Side-chain preferences of a minibinder against a ClbS/DfsB family protein

The surface covered by the binder is largely helical, joining a helix near the target's N terminus to one near its C terminus and an adjoining loop. It mixes hydrophobic side chains with histidines and acidic residues. The target is a ClbS/DfsB family four-helix bundle protein from a Caldilineaceae bacterium, and the binder is an 82-residue minibinder that meets it with β-strands, loops and a C-terminal tail.

Target sequence: MYMKTHILSALREEFDHWERVLADLSEEQIHAVPQPDELSLKDELAHLWAWQQRSIARLAAGVNNTEPQMPAWWPDATVTRPEESDDHEAVTDRINAQIYEAYRDRPWTQVYTQWRTDFLRFLELGEAITEPALLDASRFSWLNGYSLADVLLGSYDHHQEHLEKLLARL

Starting binder sequence: MISAEEVKKILEKYLAAVWFFPKPDVAYLFFRLDGKYYLYSDYYGETELIEFDTFEELLAKALELVEKFEVTEEELMALDIY

Here is the predicted structure of the unmutated complex.
Amino acid sequence: MYMKTHILSALREEFDHWERVLADLSEEQIHAVPQPDELSLKDELAHLWAWQQRSIARLAAGVNNTEPQMPAWWPDATVTRPEESDDHEAVTDRINAQIYEAYRDRPWTQVYTQWRTDFLRFLELGEAITEPALLDASRFSWLNGYSLADVLLGSYDHHQEHLEKLLARL
Amino acid sequence: MISAEEVKKILEKYLAAVWFFPKPDVAYLFFRLDGKYYLYSDYYGETELIEFDTFEELLAKALELVEKFEVTEEELMALDIY
């Protein structure tokens, strides 16, 4: 079975592609706001980095056999979470707005450095999980029927979606 | 039993990953990665990974499995984590 190697290789290629694209951008391109309802690239990368913090919390919990220590922006038990709502998109939009407000004043160099560091940590954590543990959808109760492989696949799809949007506007 | 139209909607909306657990010790994971589509299966410990070039091929396989196991909506799980 080669699921783990296949997924991690795809994630590393996604990271390398982001790095090549980001290396060619000017300050003007990084901070431009294409339309009033869209994010600059700096804010879009902060958005990706924020969601990756949640993914890292889950992978680290899997490696350490603990419960995940979610990022501060993740809703606590008193607030409806996306998986608890019939209108998942509306709840996710609210969380994304909170992330934007929390990180909007961060400079590009900080956002880039933290995104890069955490993407690499995400890959390291993925490598540390055995393939049986990665694929077992019942192993971690706090995943609510998902596996850690779903965390990896979700992160890949999320990064690919935003990279496609970025490439289309360049 | 879940309709073909609903299976298509679930896959279109929730790939990156959709789990399907029709019976104890039987699991299927539909996912997309690097421009291709995949089915991981674990049938009583016998595992297999099948690659498809198109969404339509993956969907055809999903519909075959839905019919084989007379699958309900509750037996499909959709991934929305990042």

All structures and changes in binding described here come from computational prediction, and none from laboratory measurement. Each variant carries one mutation in the binder and is compared with the baseline, the best design up to that point.

The first variant changes Y to V at position 40, in the binder's third strand, where tyrosine rests against target M3 and L135. Predicted affinity is much lower. The variant cannot be placed reliably on the target, so its contacts are unknown, but valine is probably too short to cover this hydrophobic patch.

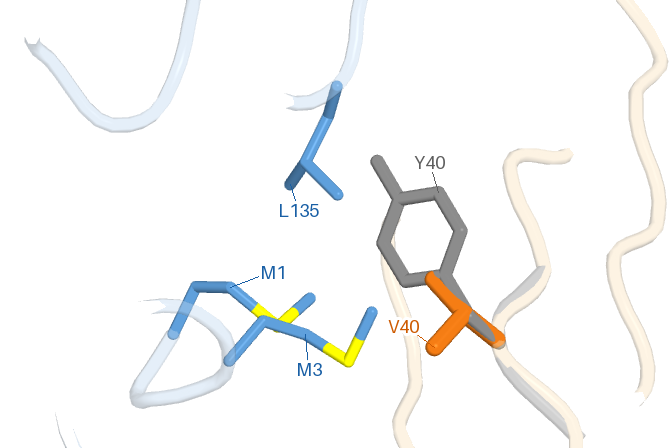
Y to V at position 40, overlaid on the baseline pose, with the old side chain gray, the new one orange and target M1, M3 and L135 blue. These views use one predicted model apiece and draw its polar contacts as dashes; the discussion ignores those that don't recur across predictions.

Binder L33, in the second strand, sits among target H6, I7, A10 and Y156. Mutating L to W at position 33 is predicted to impair binding severely. No dependable bound arrangement emerges, and a likely reason is that the indole is too large for the space between these helices.

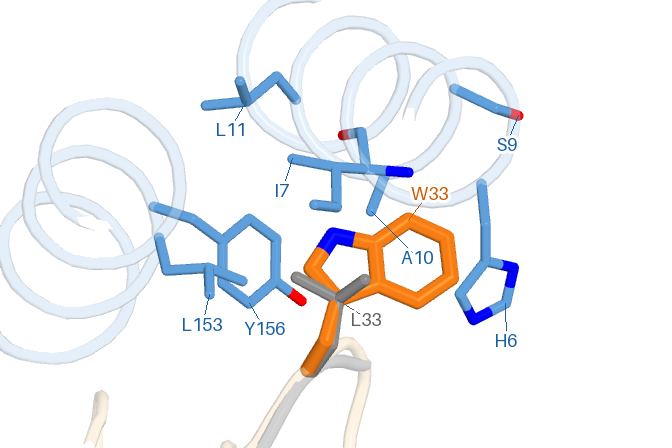
L to W at position 33, overlaid on the baseline pose near target H6, I7, A10 and Y156.

A change of F to V at position 21 replaces a loop residue that lies against target A137. Predicted affinity is essentially unchanged, and the mutation is not kept. Valine makes no lasting contact, while binder D80 and Y82 gain backbone hydrogen bonds to target Y146 and R58, respectively. Either the ring contributes little or these gains offset its loss.

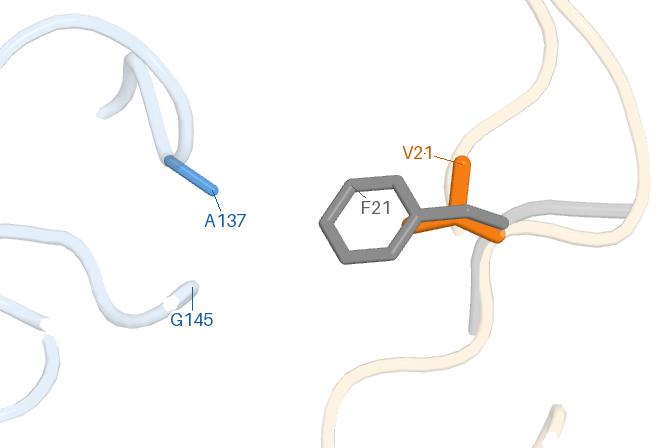
F to V at position 21, with target A137 and G145.

Mutating Y to A at position 40 trims the side chain that covers target M3 and L135 to a methyl group. This is expected to reduce affinity greatly. The modelled complex is too uncertain to interpret, although alanine presumably leaves the patch uncovered.

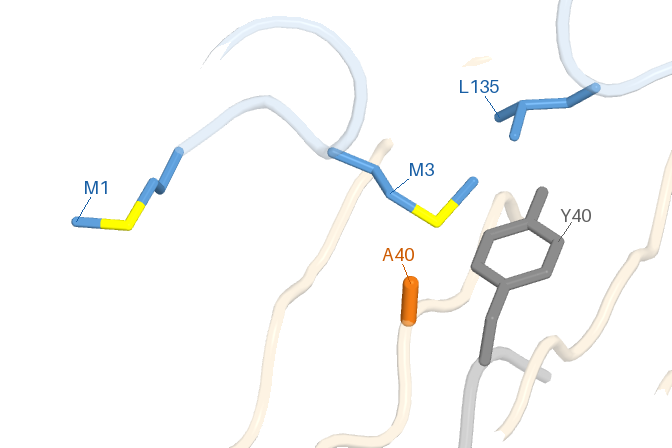
Y to A at position 40, with target M1, M3 and L135.

The mutation L to A at position 15 shortens a loop residue that only grazes target D157. It is predicted to impair binding, and the variant has no trustworthy placement. So marginal a contact does not explain the result; leucine may instead support the binder's own structure.

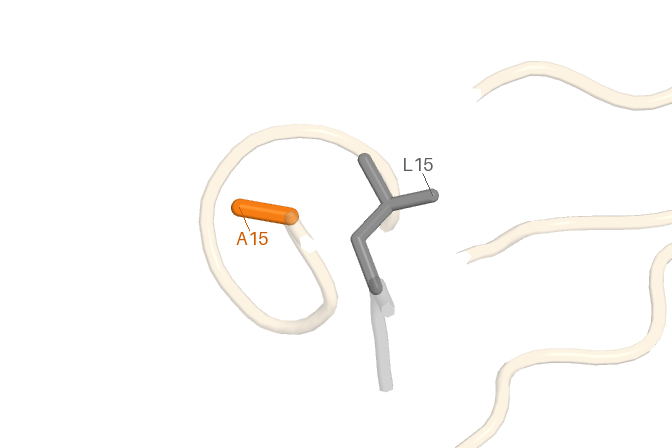
L to A at position 15 of the binder.

In the fourth strand, E to V at position 48 removes a charge from a residue with no persistent target contact. Predicted affinity stays about level, and the starting design remains the baseline. Valine also stays clear of the target. Binder Y82 trades target G154 for W51 and a backbone hydrogen bond to R58, and binder W19 leaves target A137, with no evident net effect.

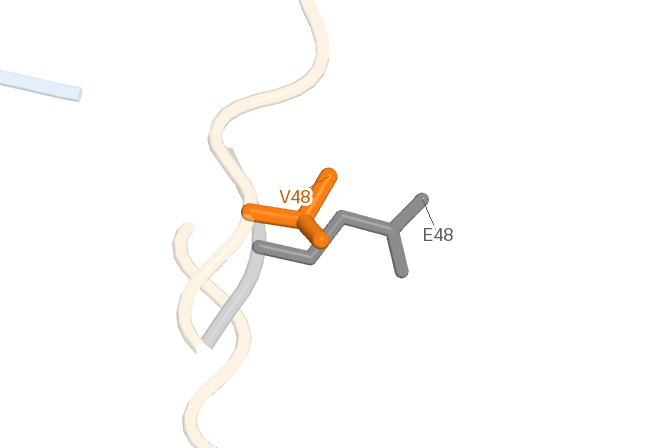
E to V at position 48 of the binder.

Binder D34 occupies a loop, making a backbone hydrogen bond to target Y156 and lying near the like charge of target E13. Changing D to R at position 34 is expected to enhance affinity greatly, and this variant becomes the baseline. Arginine keeps the backbone bond, forms a salt bridge with E13, hydrogen bonds to target H6 and S9, and lies against target A10. Binder F31 and L49 also reach H6, although binder W19 loses packing against target A137 and D150, and binder A78 loses its backbone bond to target Y146. Turning repulsion into attraction probably explains much of the gain.

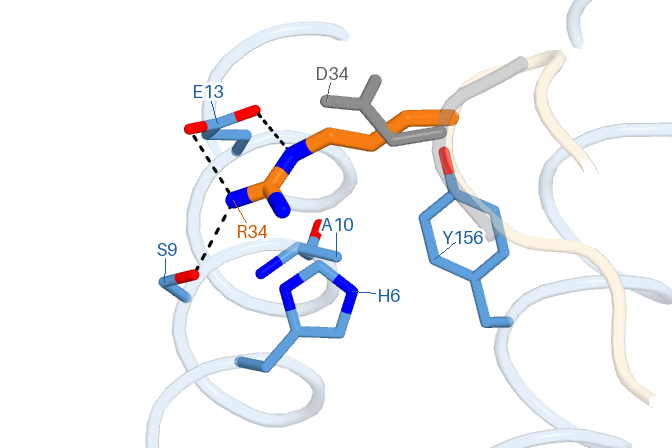
D to R at position 34, with target H6, S9, A10, E13 and Y156.

With R34 in place, Y to M at position 40 substitutes a flexible chain for the ring over target M3 and L135. Predicted affinity is far lower. Methionine retains M3 but loses L135, and binder F31 and L49 withdraw from target H6. Added contacts from binder W19, A78 and I81 do not compensate, suggesting that the patch needs a broad ring as well as hydrophobicity.

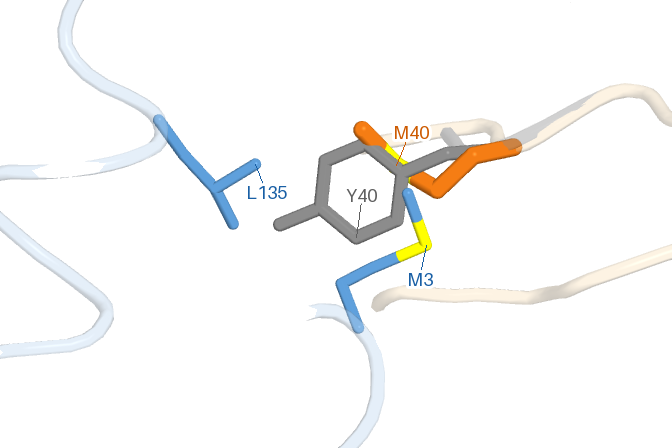
Y to M at position 40, with target M3 and L135.

Mutating Y to F at position 40 removes the hydroxyl from the same ring against target M3 and L135. The change is expected to hurt binding. Phenylalanine touches both residues and binder W19 and I81 gain packing, but binder R34 loses its hydrogen bond to target H6. The smaller penalty relative to methionine fits a preference for a ring. The hydroxyl also appears useful, although no hydrogen bond from it to the target accounts for this.

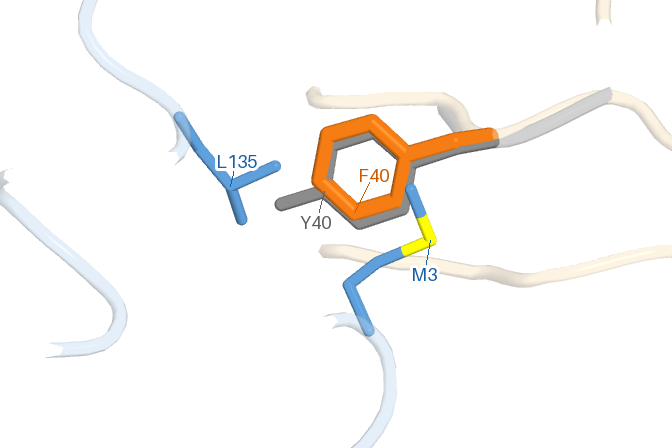
Y to F at position 40, with target M3 and L135.

The binder's terminal residue, Y82, has no stable target contact in the current baseline. A change of Y to L at position 82 leaves predicted affinity much as it is and is not adopted. Leucine merely brushes target W51, R54 and Y146, as might be expected of a mobile chain end.

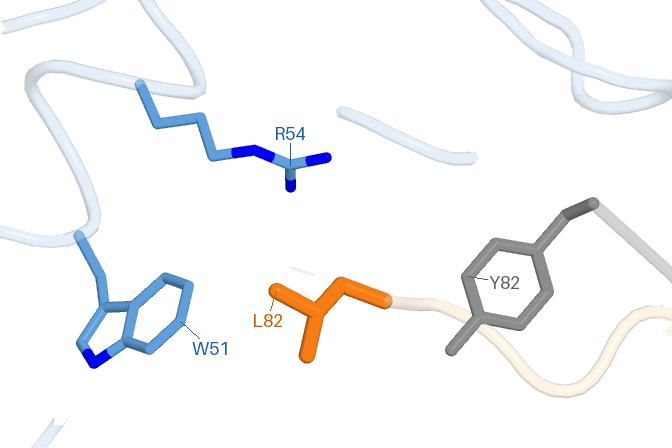
Y to L at position 82, with target W51 and R54 and the baseline binder overlaid on the variant pose.

Mutating Y to A at position 82 removes most of that same unengaged side chain. This is expected neither to help nor to hurt, so tyrosine stays. Alanine makes only glancing contact with target W51, supporting the inference that side-chain size matters little here.

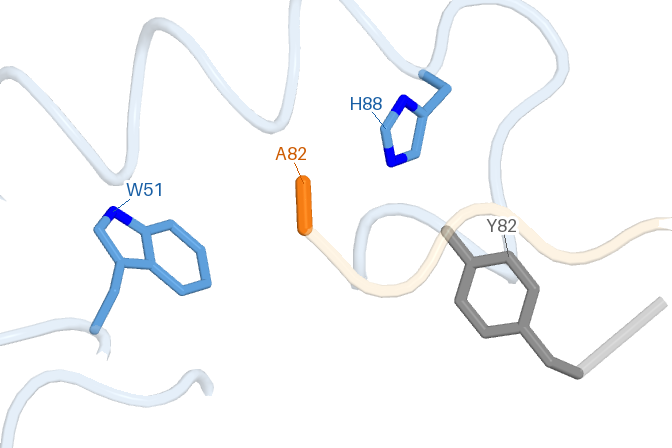
Y to A at position 82, with target W51 and H88 and the baseline binder overlaid on the variant pose.

The mutation R to N at position 34 puts a neutral amide where arginine engages target H6, S9, A10, E13 and Y156. Predicted affinity is lower. Asparagine preserves the backbone bond to Y156 and adds a further hydrogen bond to it, but gives up the other partners, while binder F31 and L49 lose H6. Simply avoiding a negative charge thus seems insufficient to match arginine, whose reach and positive charge probably both contribute.

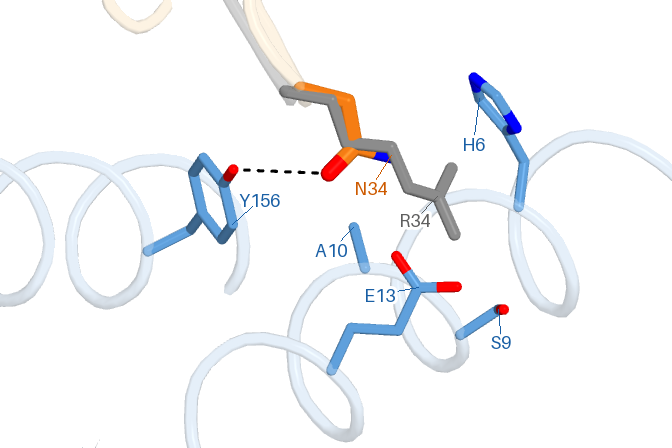
R to N at position 34, with target H6, S9, A10, E13 and Y156.

Changing L to F at position 33 introduces a phenyl ring where leucine contacts target H6, I7, A10 and Y156. The mutation is expected to reduce affinity sharply. As with tryptophan, no reliable complex is obtained, which suggests that this site cannot accommodate a bulky, rigid aromatic group.

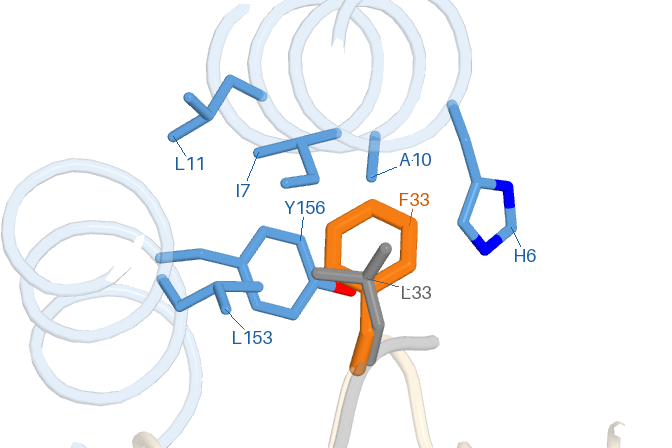
L to F at position 33, overlaid on the baseline pose near target H6, I7, A10 and Y156.

Binder R32, in the second strand, forms a salt bridge with target D157. Mutating R to I at position 32 is predicted to impair binding. Isoleucine cannot pair with the carboxylate and only skims target L153. Binder A78 regains its backbone bond to target Y146, while binder R34 loses its bond to target H6. The missing salt bridge is the most plausible cause.

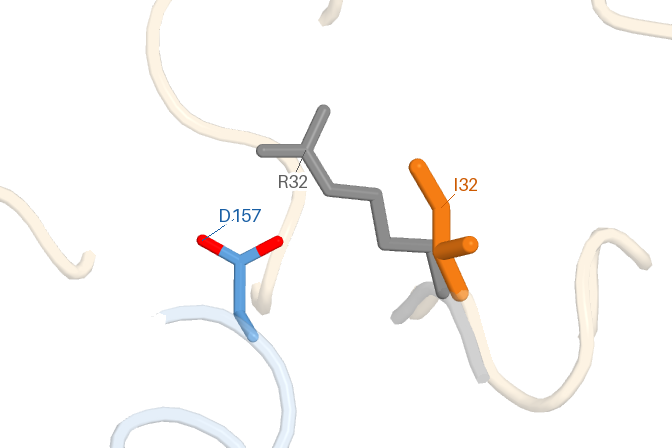
R to I at position 32, with target D157.

In the tail, I to W at position 81 enlarges a residue that lightly touches target Y146. Predicted affinity shows no appreciable change, and isoleucine is retained. Tryptophan just reaches target G154, and binder W19 recovers contact with target A137. The added bulk apparently finds no snug site.

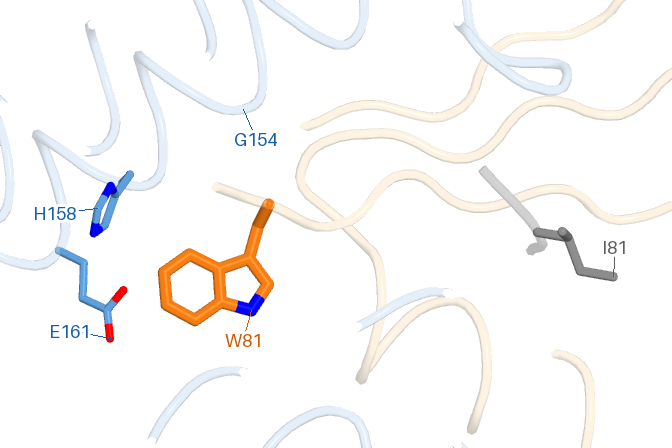
I to W at position 81, with target G154, H158 and E161 and the baseline binder overlaid on the variant pose.

Nearby, L to G at position 79 removes a tail side chain that is also in marginal contact with target Y146. The mutation is predicted to improve binding and joins R34 in the baseline. Both G79 and binder A78 now make backbone hydrogen bonds to Y146, and binder W19 settles against target D150, although R34 loses its bond to target H6. Glycine's conformational freedom may let the tail align its backbone with the target loop.

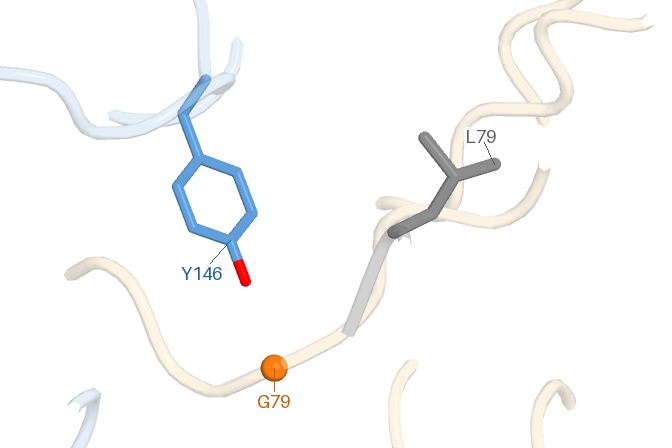
L to G at position 79, with target Y146 and the earlier binder overlaid on the variant pose.

Binder F31, in the second strand, lies against target M3, H6 and L153. With a change of F to H at position 31, predicted affinity is higher, and the mutation is kept. Histidine preserves this packing and adds a hydrogen bond to H6. Elsewhere, binder L33 reaches L153 and binder D80 hydrogen bonds to target H88, while binder W19, F21 and L49 lose packing against target D150, A137 and M3, respectively. The imidazole probably suits this partly polar site by combining a flat ring with hydrogen-bonding nitrogens.

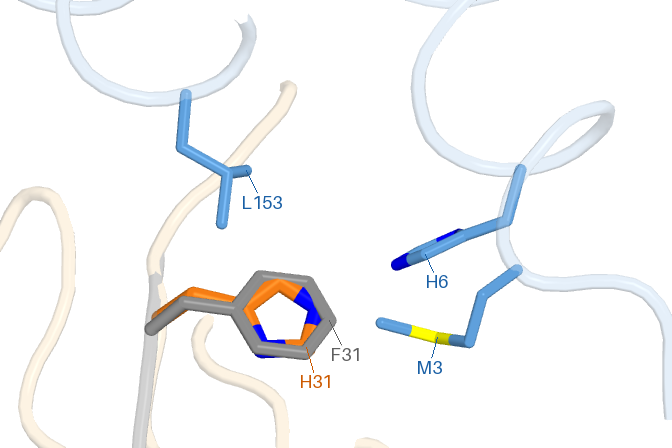
F to H at position 31, with target M3, H6 and L153.

The best design overall combines D to R at position 34, L to G at position 79 and F to H at position 31. Its predicted affinity is much higher than that of the starting design, and its interface is modelled with confidence.

Final binder sequence: MISAEEVKKILEKYLAAVWFFPKPDVAYLFHRLRGKYYLYSDYYGETELIEFDTFEELLAKALELVEKFEVTEEELMAGDIY

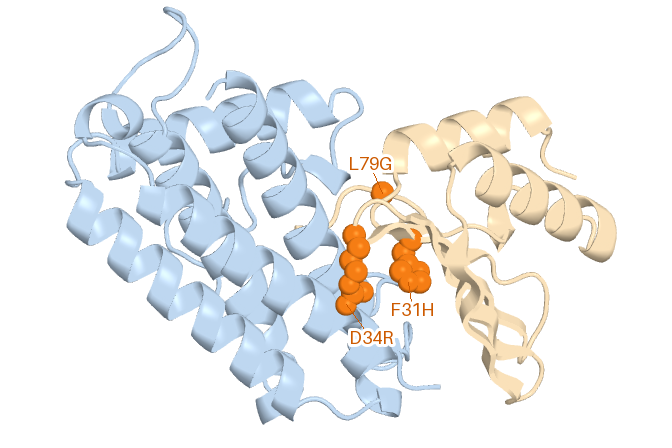
The final complex, with the target pale blue, the binder pale orange and the side chains that differ from the start as orange spheres.

Taken together, the predictions favor an interface carried by binder positions 31 to 34 and 40. Position 33 is best served by leucine among target H6, I7, A10 and Y156, and position 40 by tyrosine spanning target M3 and L135. Around these hydrophobic contacts, arginines at positions 32 and 34 pair with target D157 and E13, and histidine at position 31 both packs and hydrogen bonds against target H6. In the tail, glycine is favored at position 79, apparently because it permits backbone bonding to target Y146, whereas positions 21, 48, 81 and 82 tolerate the substitutions tried. The predictions argue against large aromatic rings at position 33, smaller or non-aromatic replacements for tyrosine at 40, acidic or short neutral residues at 34, loss of the positive charge at 32, and trimming the leucine at 15.